The target is the tRNA threonylcarbamoyladenosine biosynthesis protein TsaE from Rhodospirillales: MIQTDSPNTRAVTLPSEEATAALARRLAAALAPGDLVALRGDLGAGKSALCRALIRAVTEEDAEVPSPTFTLVQTYDTDIGPVWHFDLYRLSGPDEVTELGWDEARAEAVLLVEWPDRLGPLLPADRLDVTMSFAGPTERRATLTGHGAWESRLTTLDLSALERP

The starting design is a minibinder of 75 residues: MYRAGDYRLRVRLEQLGPNFVRLKFQIWRRDRPGVRRVQIVLKVASPEEAERESRRTIAERLAALAAASARRAAR

The two are predicted to dock like this:
């Protein structure tokens, strides 16, 4: 019922993991090197599942991508160029991400960033925010907020038919 | 070189300063041309942790590839 402000925010309920995978495919079709998706939400809300589904959508590899406790960065050769997946839960400070190749990633890759507030001032103003939250035992809600160029780009993203079970 | 079902996996480790280790995977699948590259950077507190977590990560990757291979064979 609460209506979100304007063209820079859109929300969708995802009744199943299949719906999360469908959202991931829609995002993959809209992303290009230089883009950053910032993923927010509580532990278990679906951030990593969305990232894994997106990576599967743009690779020929059917292998699962584990998220070990100690992982900060995973990179993939994909059909849309390099994709870098950052899970910054264990980041001590923004200086560490620079040592992990942040400048290279920003220049040439699509970035998927979990726990983006750990970046502090490095979080780009031009980005897509996706907040994942619980909507039920198997249901999730994705709230997408566009910043910078994404204020306009988000309005053209195809989110149709994702809420059907 | 490792094997998991119809996959082959090569792993190289690279130390990135005292608190990070990078695992560089090259993945081949029998019926797919080319190699797929994946890299994982782990944050670690000690050389012992780096060794332990690298072994665990490699084992998890192999298990995932084996499961994917089994799922494909069942189709």
């Amino acid at each position: 019922m609460i209506q979100t402000d304007s063209p820079n925010t859109r929300a969708v309920t995802l009744p199943s993991e299949e719906a999360t995978a469908a959202l991931a495919r829609r995002l993959a079709a809209a992303l290009a090197p230089g883009d950053l998706v910032a993923l927010r939400g509580d532990l278990g809300a679906g951030k990593s599942a969305l990232c894994r589904a997106l990576i599967r959508a743009v690779t020929e590899e059917d292998a699962e991508v584990p998220s070990p406790t100690f992982t900060l960065v995973q990179t993939y050769d994909t059909d849309i160029g390099p994709v870098w997946h950052f899970d910054l839960y264990r980041l001590s400070g923004p200086d560490e991400v620079t040592e992990l190749g942040w400048d290279e990633a920003r220049a040439e890759a699509v970035l998927l960033v979990e726990w983006p507030d750990r970046l502090g001032p490095l979080l780009p103003a031009d980005r897509l925010d996706v907040t994942m939250s619980f909507a039920g035992p198997t249901e999730r809600r994705a709230t997408l907020t566009g910043h910078g160029a994404w204020e306009s780009r988000l309005t053209t993203l195809d989110l149709s038919a994702l809420e059907r079970p | 070189m490792y094997r998991a079902g119809d996959y082959r996996l090569r792993v190289r480790l690279e130390q990135l300063g005292p608190n990070f280790v990078r695992l560089k995977f090259q993945i081949w699948r029998r019926d797919r041309p080319g190699v797929r590259r994946v890299q994982i950077v782990l944050k670690v507190a000690s050389p012992e942790e780096a060794e332990r977590e690298s072994r665990r990560t490699i084992a998890e990757r192999l298990a995932a590839l084996a499961a994917a291979s089994a799922r494909r064979a069942a189709r």

The site centres on a target strand that includes L72, V73, Q74 and T75, with which the binder's fourth strand pairs through backbone hydrogen bonds. Nearby lie the target's F70 and a helix carrying E96, E99 and L100, while its acidic stretch from E60 to E64 faces a binder loop and the binder's helix. All structures and binding outcomes described here are computational predictions, not measurements.

## Step 1: E49Y

Consider E49Y, in the binder's helix, which is predicted to leave binding much as it is. The glutamate rests against target F70, whereas the tyrosine finds no lasting partner, and binder L42 also loses touch with F70. An aromatic pairing does not materialize, and the starting design is retained.

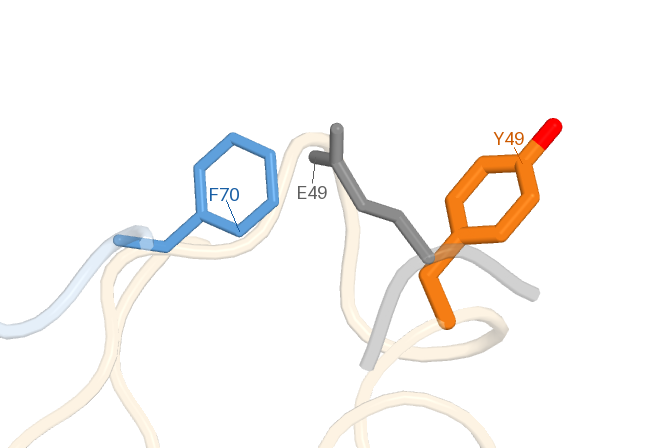
The E49Y swap beside target F70, with the old side chain in gray, the new one in orange and target residues in blue. These views use one predicted model apiece and draw its polar contacts as dashes; the text follows the consensus of the predictions, so the two can differ.

## Step 2: V41I

For the V41I variant, the prediction is better binding. Both residues, in the fourth strand, hydrogen-bond to the backbone of target L72 and V73 and lie against target V73 and L100. Since these partners are unchanged, the extra carbon of isoleucine probably fills the same hydrophobic space more completely. The swap is carried forward.

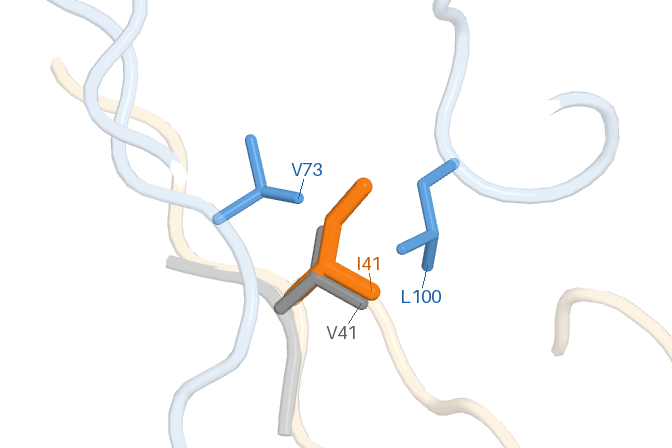
The V41I swap with target V73 and L100.

## Step 3: E49R

After E49R, the computed affinity is about the same as that of the best design so far. Like tyrosine, arginine gives up the contact with target F70 and settles on nothing else. Binder R32 and R36 gain salt bridges elsewhere, but with no net benefit, so E49 stays.

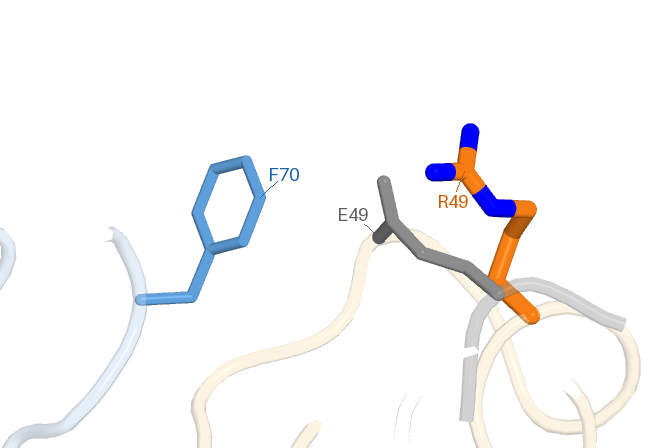
The E49R swap beside target F70.

## Step 4: F20N

The modelled complex bearing F20N is likely no tighter or looser than with the best design so far. From the third strand, phenylalanine spans target L72, E96, E99 and L100. Asparagine keeps the L100 contact and hydrogen-bonds to E96, a polar interaction that may offset the lost packing. The swap is not kept.

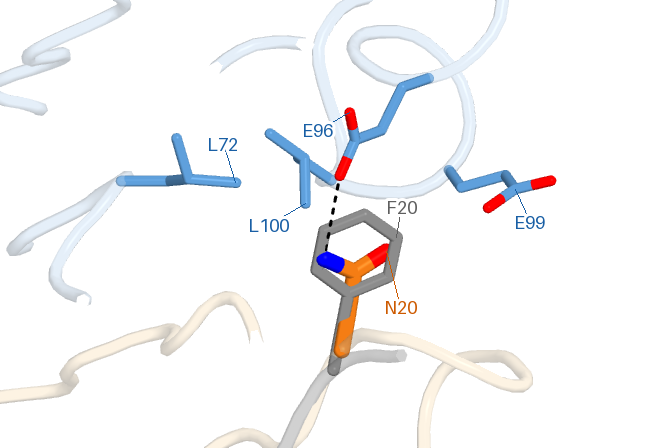
The F20N swap with target L72, E96, E99 and L100.

## Step 5: F20V

Consider next F20V, which is also expected to leave binding alone. The short valine only grazes target E96 and L100 and no longer reaches L72 or E99. That so much contact can go without penalty suggests the ring contributes little overall. F20 remains in place.

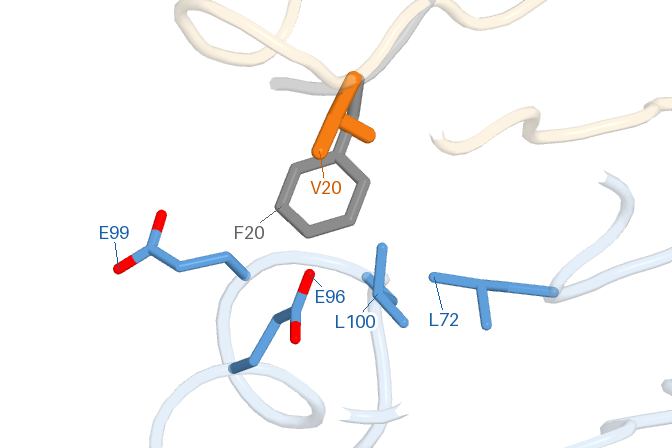
The F20V swap with target L72, E96, E99 and L100.

## Step 6: K43A

The K43A variant is predicted to bind about as well as the best design so far. This fourth-strand lysine forms a salt bridge with target E96 and hydrogen bonds with target S92 and the backbone of R90. Alanine loses these but preserves the backbone pairing with target F70 and the contact with L72. New salt bridges from binder R36 and R72 may compensate. The lysine is retained.

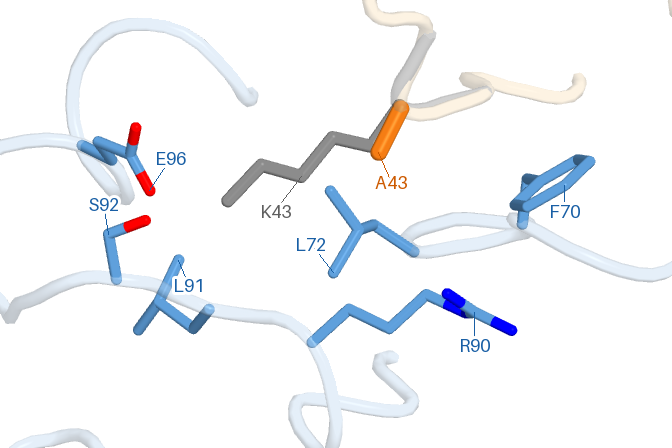
The K43A swap with target F70, L72, R90, L91, S92 and E96.

## Step 7: A64F

After A64F, the predicted affinity is essentially unchanged. Alanine in the binder's helix merely brushes target A63 and P66, while phenylalanine lies against target D62 and E64. Acidic residues offer an aromatic ring little hydrophobic surface, which may be why the added contact brings nothing. The swap is set aside.

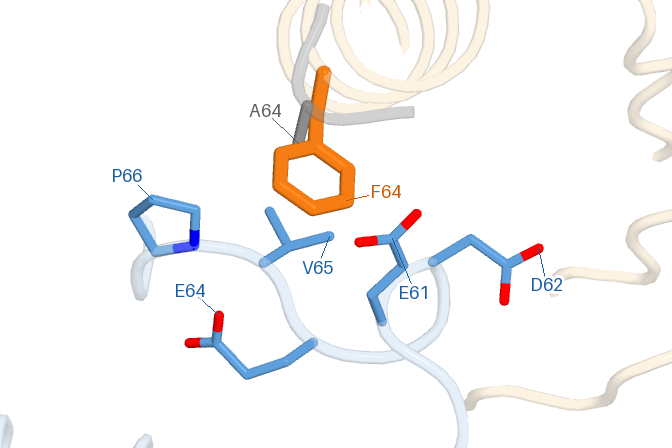
The A64F swap with target E61, D62, E64, V65 and P66.

## Step 8: I27L

With I27L, the modelled complex is likely no different in strength. Isoleucine in the third strand has no persistent contact with the target, and leucine reaches target E64. Touching a charged surface residue presumably buries little, and I27 is kept.

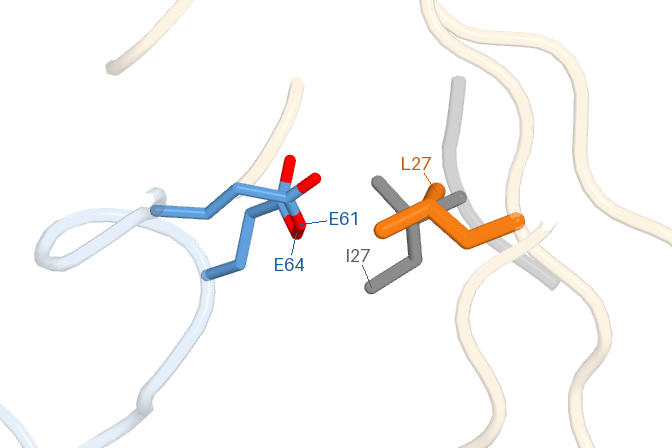
The I27L swap with target E61 and E64.

## Step 9: F20I

Consider F20I, which is predicted to improve binding. Isoleucine gives up the ring's contacts with target L72 and E99 but sits against E96 and L100, which valine could scarcely reach. Among the residues tried here, it may offer the best match of size and shape. Salt bridges also appear from binder R32 to target D62 and from binder R36 to target E60, so the gain need not be wholly local. The swap is carried forward.

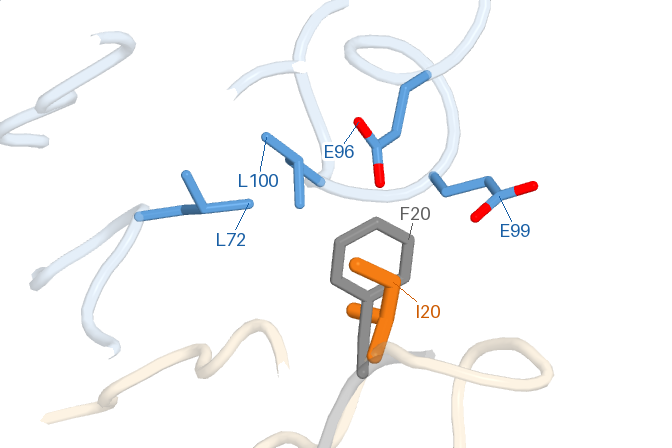
The F20I swap with target L72, E96, E99 and L100.

## Step 10: R61D

For the R61D variant, the prediction is weaker binding. From the binder's helix, arginine hydrogen-bonds to the backbone of target D62 and A63 and leans on V65, whereas aspartate touches only target P66. The shorter side chain cannot donate those bonds, and its negative charge probably suits this acidic stretch poorly. R61 is retained.

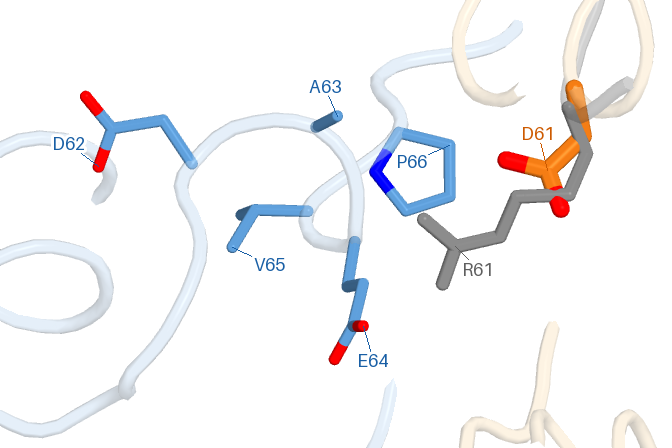
The R61D swap with target residues D62 to P66.

## Step 11: V38P

After V38P, the computed affinity is higher. In the loop preceding the fourth strand, valine contacts target A63, while proline only skims target T75 and D77. Binder R37 loses its backbone pairing and salt bridge with target D77, and binder Y7 gains a hydrogen bond to target D62. These contacts do not readily explain the gain, although proline may stiffen the loop in a useful shape. P38 joins the best design so far.

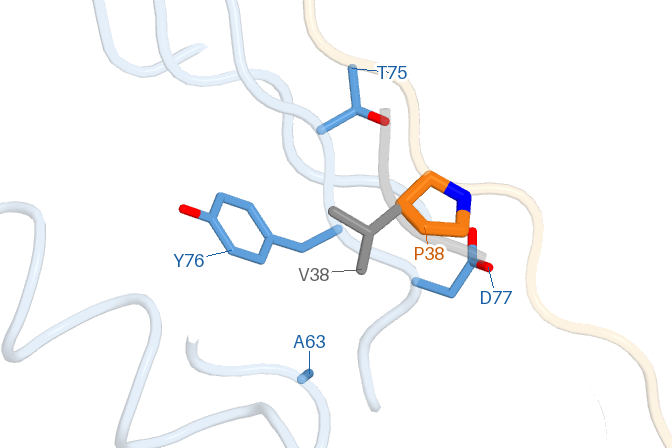
The V38P swap with target A63, T75, Y76 and D77.

## Step 12: G17S and E49Q

The modelled complex bearing both G17S and E49Q is likely tighter than with the best design so far. Serine in the second strand, like glycine before it, hardly meets target E99, and glutamine in the helix makes less contact with target F70 than glutamate does. Binder I20 gains contact with target E96. Serine may steady the strand, and glutamine removes a negative charge facing an acidic target, but neither swap is tested alone and neither can take the credit. Both are carried forward.

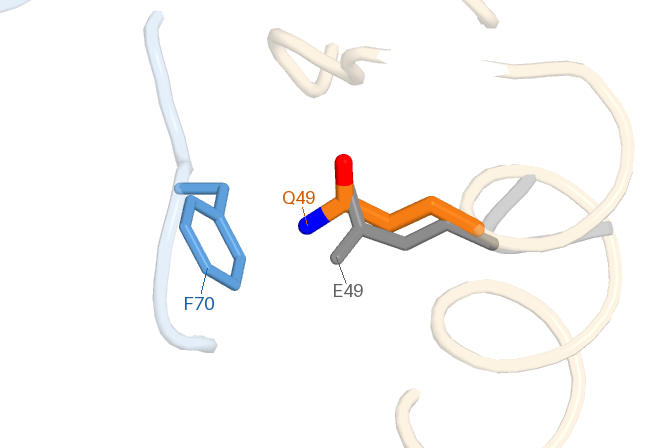
The E49Q swap beside target F70.

## Step 13: R37L

Consider R37L, which is expected to worsen binding. Either residue in this loop makes a backbone hydrogen bond to target D77, so the direct contacts do not account for the decline. The loss of positive charge near an acidic surface is one possible cause. R37 stays.

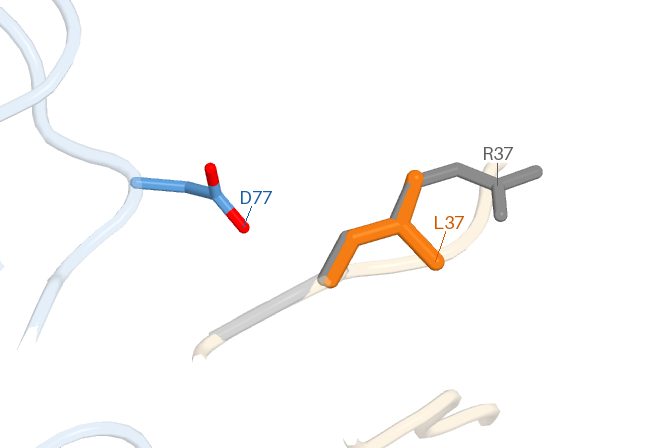
The R37L swap beside target D77.

## Step 14: I41E

The I41E variant is predicted to bind less well. Glutamate preserves the strand pairing and still lies against target V73 and L100, but this places a carboxylate on a hydrophobic patch, probably at the cost of shedding its water. Binder R29 and R32 also lose salt bridges. The result agrees with the earlier preference for isoleucine over valine, and I41 is kept.

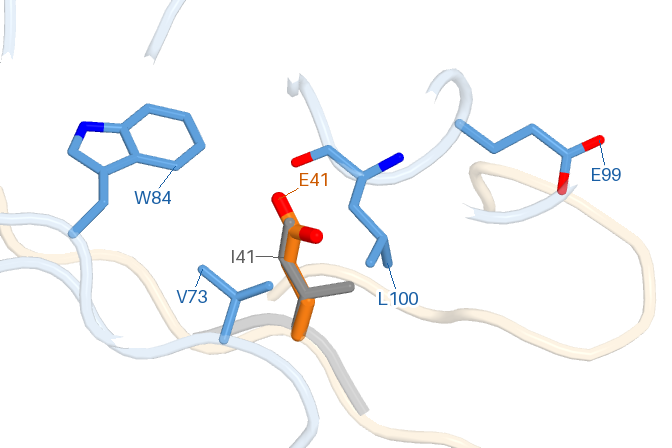
The I41E swap with target V73, W84, E99 and L100.

## Step 15: Y7K

After Y7K, the predicted affinity is lower. Tyrosine in the second strand both rests on target D62 and hydrogen-bonds to it, while lysine instead forms a salt bridge with target E61. Meanwhile, binder R29 and R32 lose their bridges to the same acidic stretch. Another cation may disturb an arrangement already rich in arginine, and the swap is dropped.

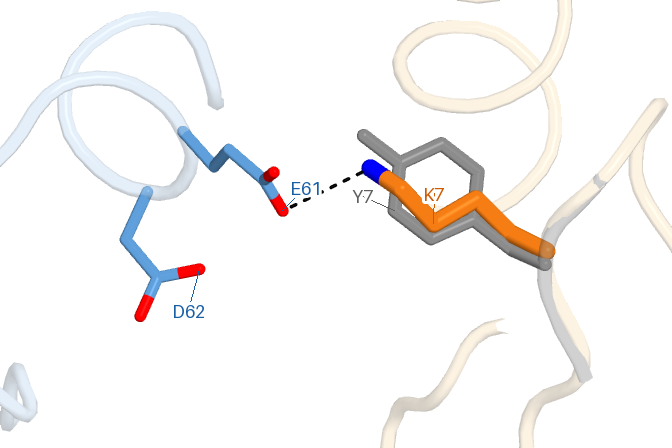
The Y7K swap with target E61 and D62.

## Step 16: S17V and K43V

With S17V and K43V together, the modelled complex is likely far looser than with the best design so far. V17 presses against target E99. V43 keeps the backbone pairing with target F70 and touches F70, L72 and R90, but lacks the lysine's polar bonds to target R90, S92 and E96. Because alanine lost those bonds harmlessly in an earlier design, their absence seems an incomplete explanation. The damage cannot be assigned to either valine, and neither is kept.

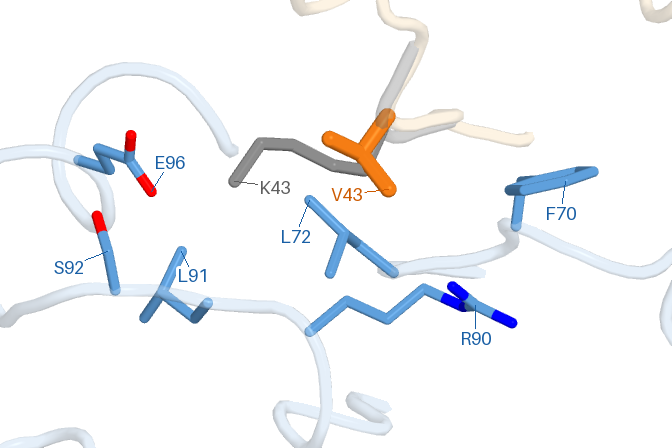
The K43V swap with target F70, L72, R90, L91, S92 and E96.

## Step 17: K43D

Consider K43D, which is predicted to worsen binding severely. Aspartate retains only the contact with target L72, losing both the lysine's polar bonds and the backbone pairing with target F70. The tolerated alanine kept that pairing and carried no charge. The comparison suggests that repulsion from target E96 and fraying of the paired strand do the harm, and K43 remains.

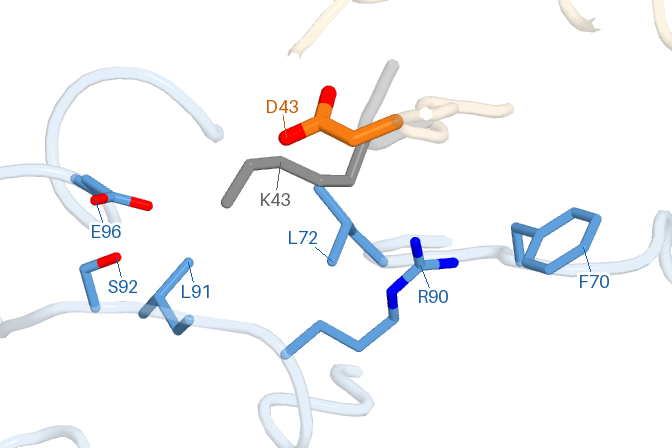
The K43D swap with target F70, L72, R90, L91, S92 and E96.

## Step 18: Q39N and Q49M

For the variant combining Q39N and Q49M, the prediction is poorer binding. Asparagine in the fourth strand maintains the backbone hydrogen bonds with target T75 and adds packing against it. Methionine loses the glutamine's faint contact with target F70, and binder E53 also parts from that ring. Either swap could be responsible, and both are discarded.

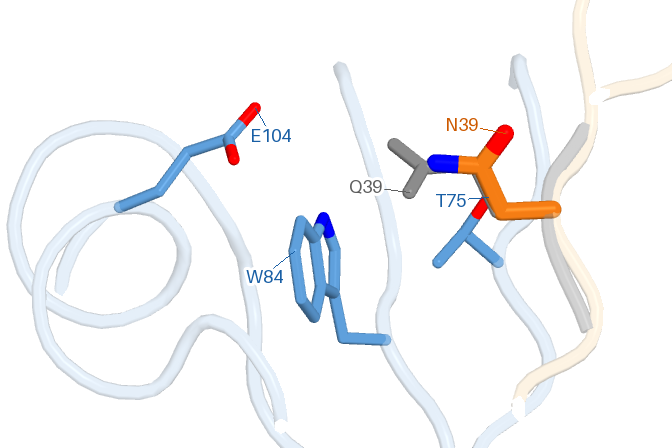
The Q39N swap with target T75, W84 and E104.

## Step 19: S17Y

After S17Y, the computed affinity is lower. Tyrosine lies against target E99, which serine scarcely reaches, but binder I20 loses its contact with target L100, and binder R29 and R32 each give up a salt bridge. The bulky ring may hold the binder's sheet away from the target helix. S17 is retained.

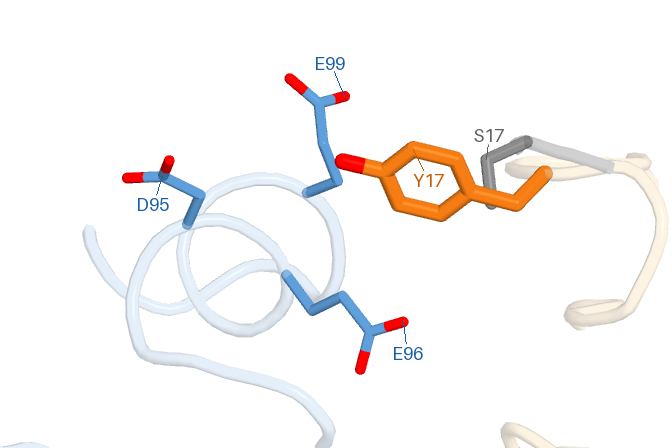
The S17Y swap with target D95, E96 and E99.

## The preferred design and its interface

The best design overall has this sequence: MYRAGDYRLRVRLEQLSPNIVRLKFQIWRRDRPGVRRPQIILKVASPEQAERESRRTIAERLAALAAASARRAAR

It differs from the start by G17S, F20I, V38P, V41I and E49Q, and is predicted to bind far better.

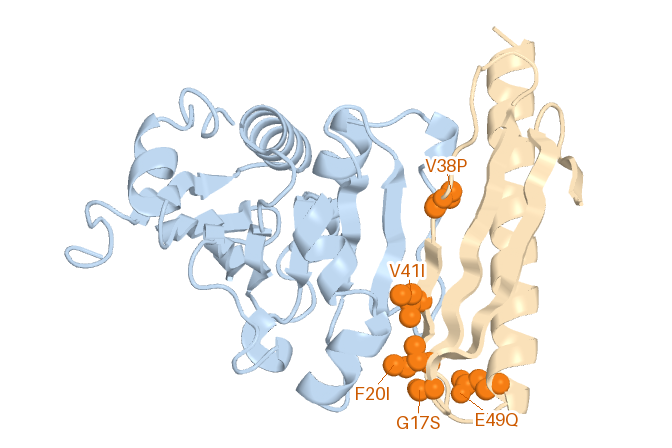
The whole final complex, with the target in pale blue, the binder in pale orange and the side chains that differ from the start as orange spheres.

The predictions favor a binder whose fourth strand pairs with the target backbone through positions 39, 41 and 43, with isoleucines at 20 and 41 covering the hydrophobic patch around target L100. Lysine at binder position 43 complements target E96, although alanine is tolerated in an earlier design. Proline is favored at 38, and serine at 17 with glutamine at 49 is favored as a pair.

Along the target's acidic surface, the preferred arrangement has binder Y7 against target D62, supported by arginines at binder positions 29, 32, 36, 37, 61 and 71, of which only 37 and 61 are tested by substitution. The predictions argue against acidic residues at binder positions 41, 43 and 61, tyrosine at 17, leucine at 37 and lysine at 7, as well as the pairs S17V with K43V and Q39N with Q49M. Extra hydrophobic contact from positions 27 and 64 brings no predicted gain, so nonpolar side chains appear best placed where the target is itself nonpolar.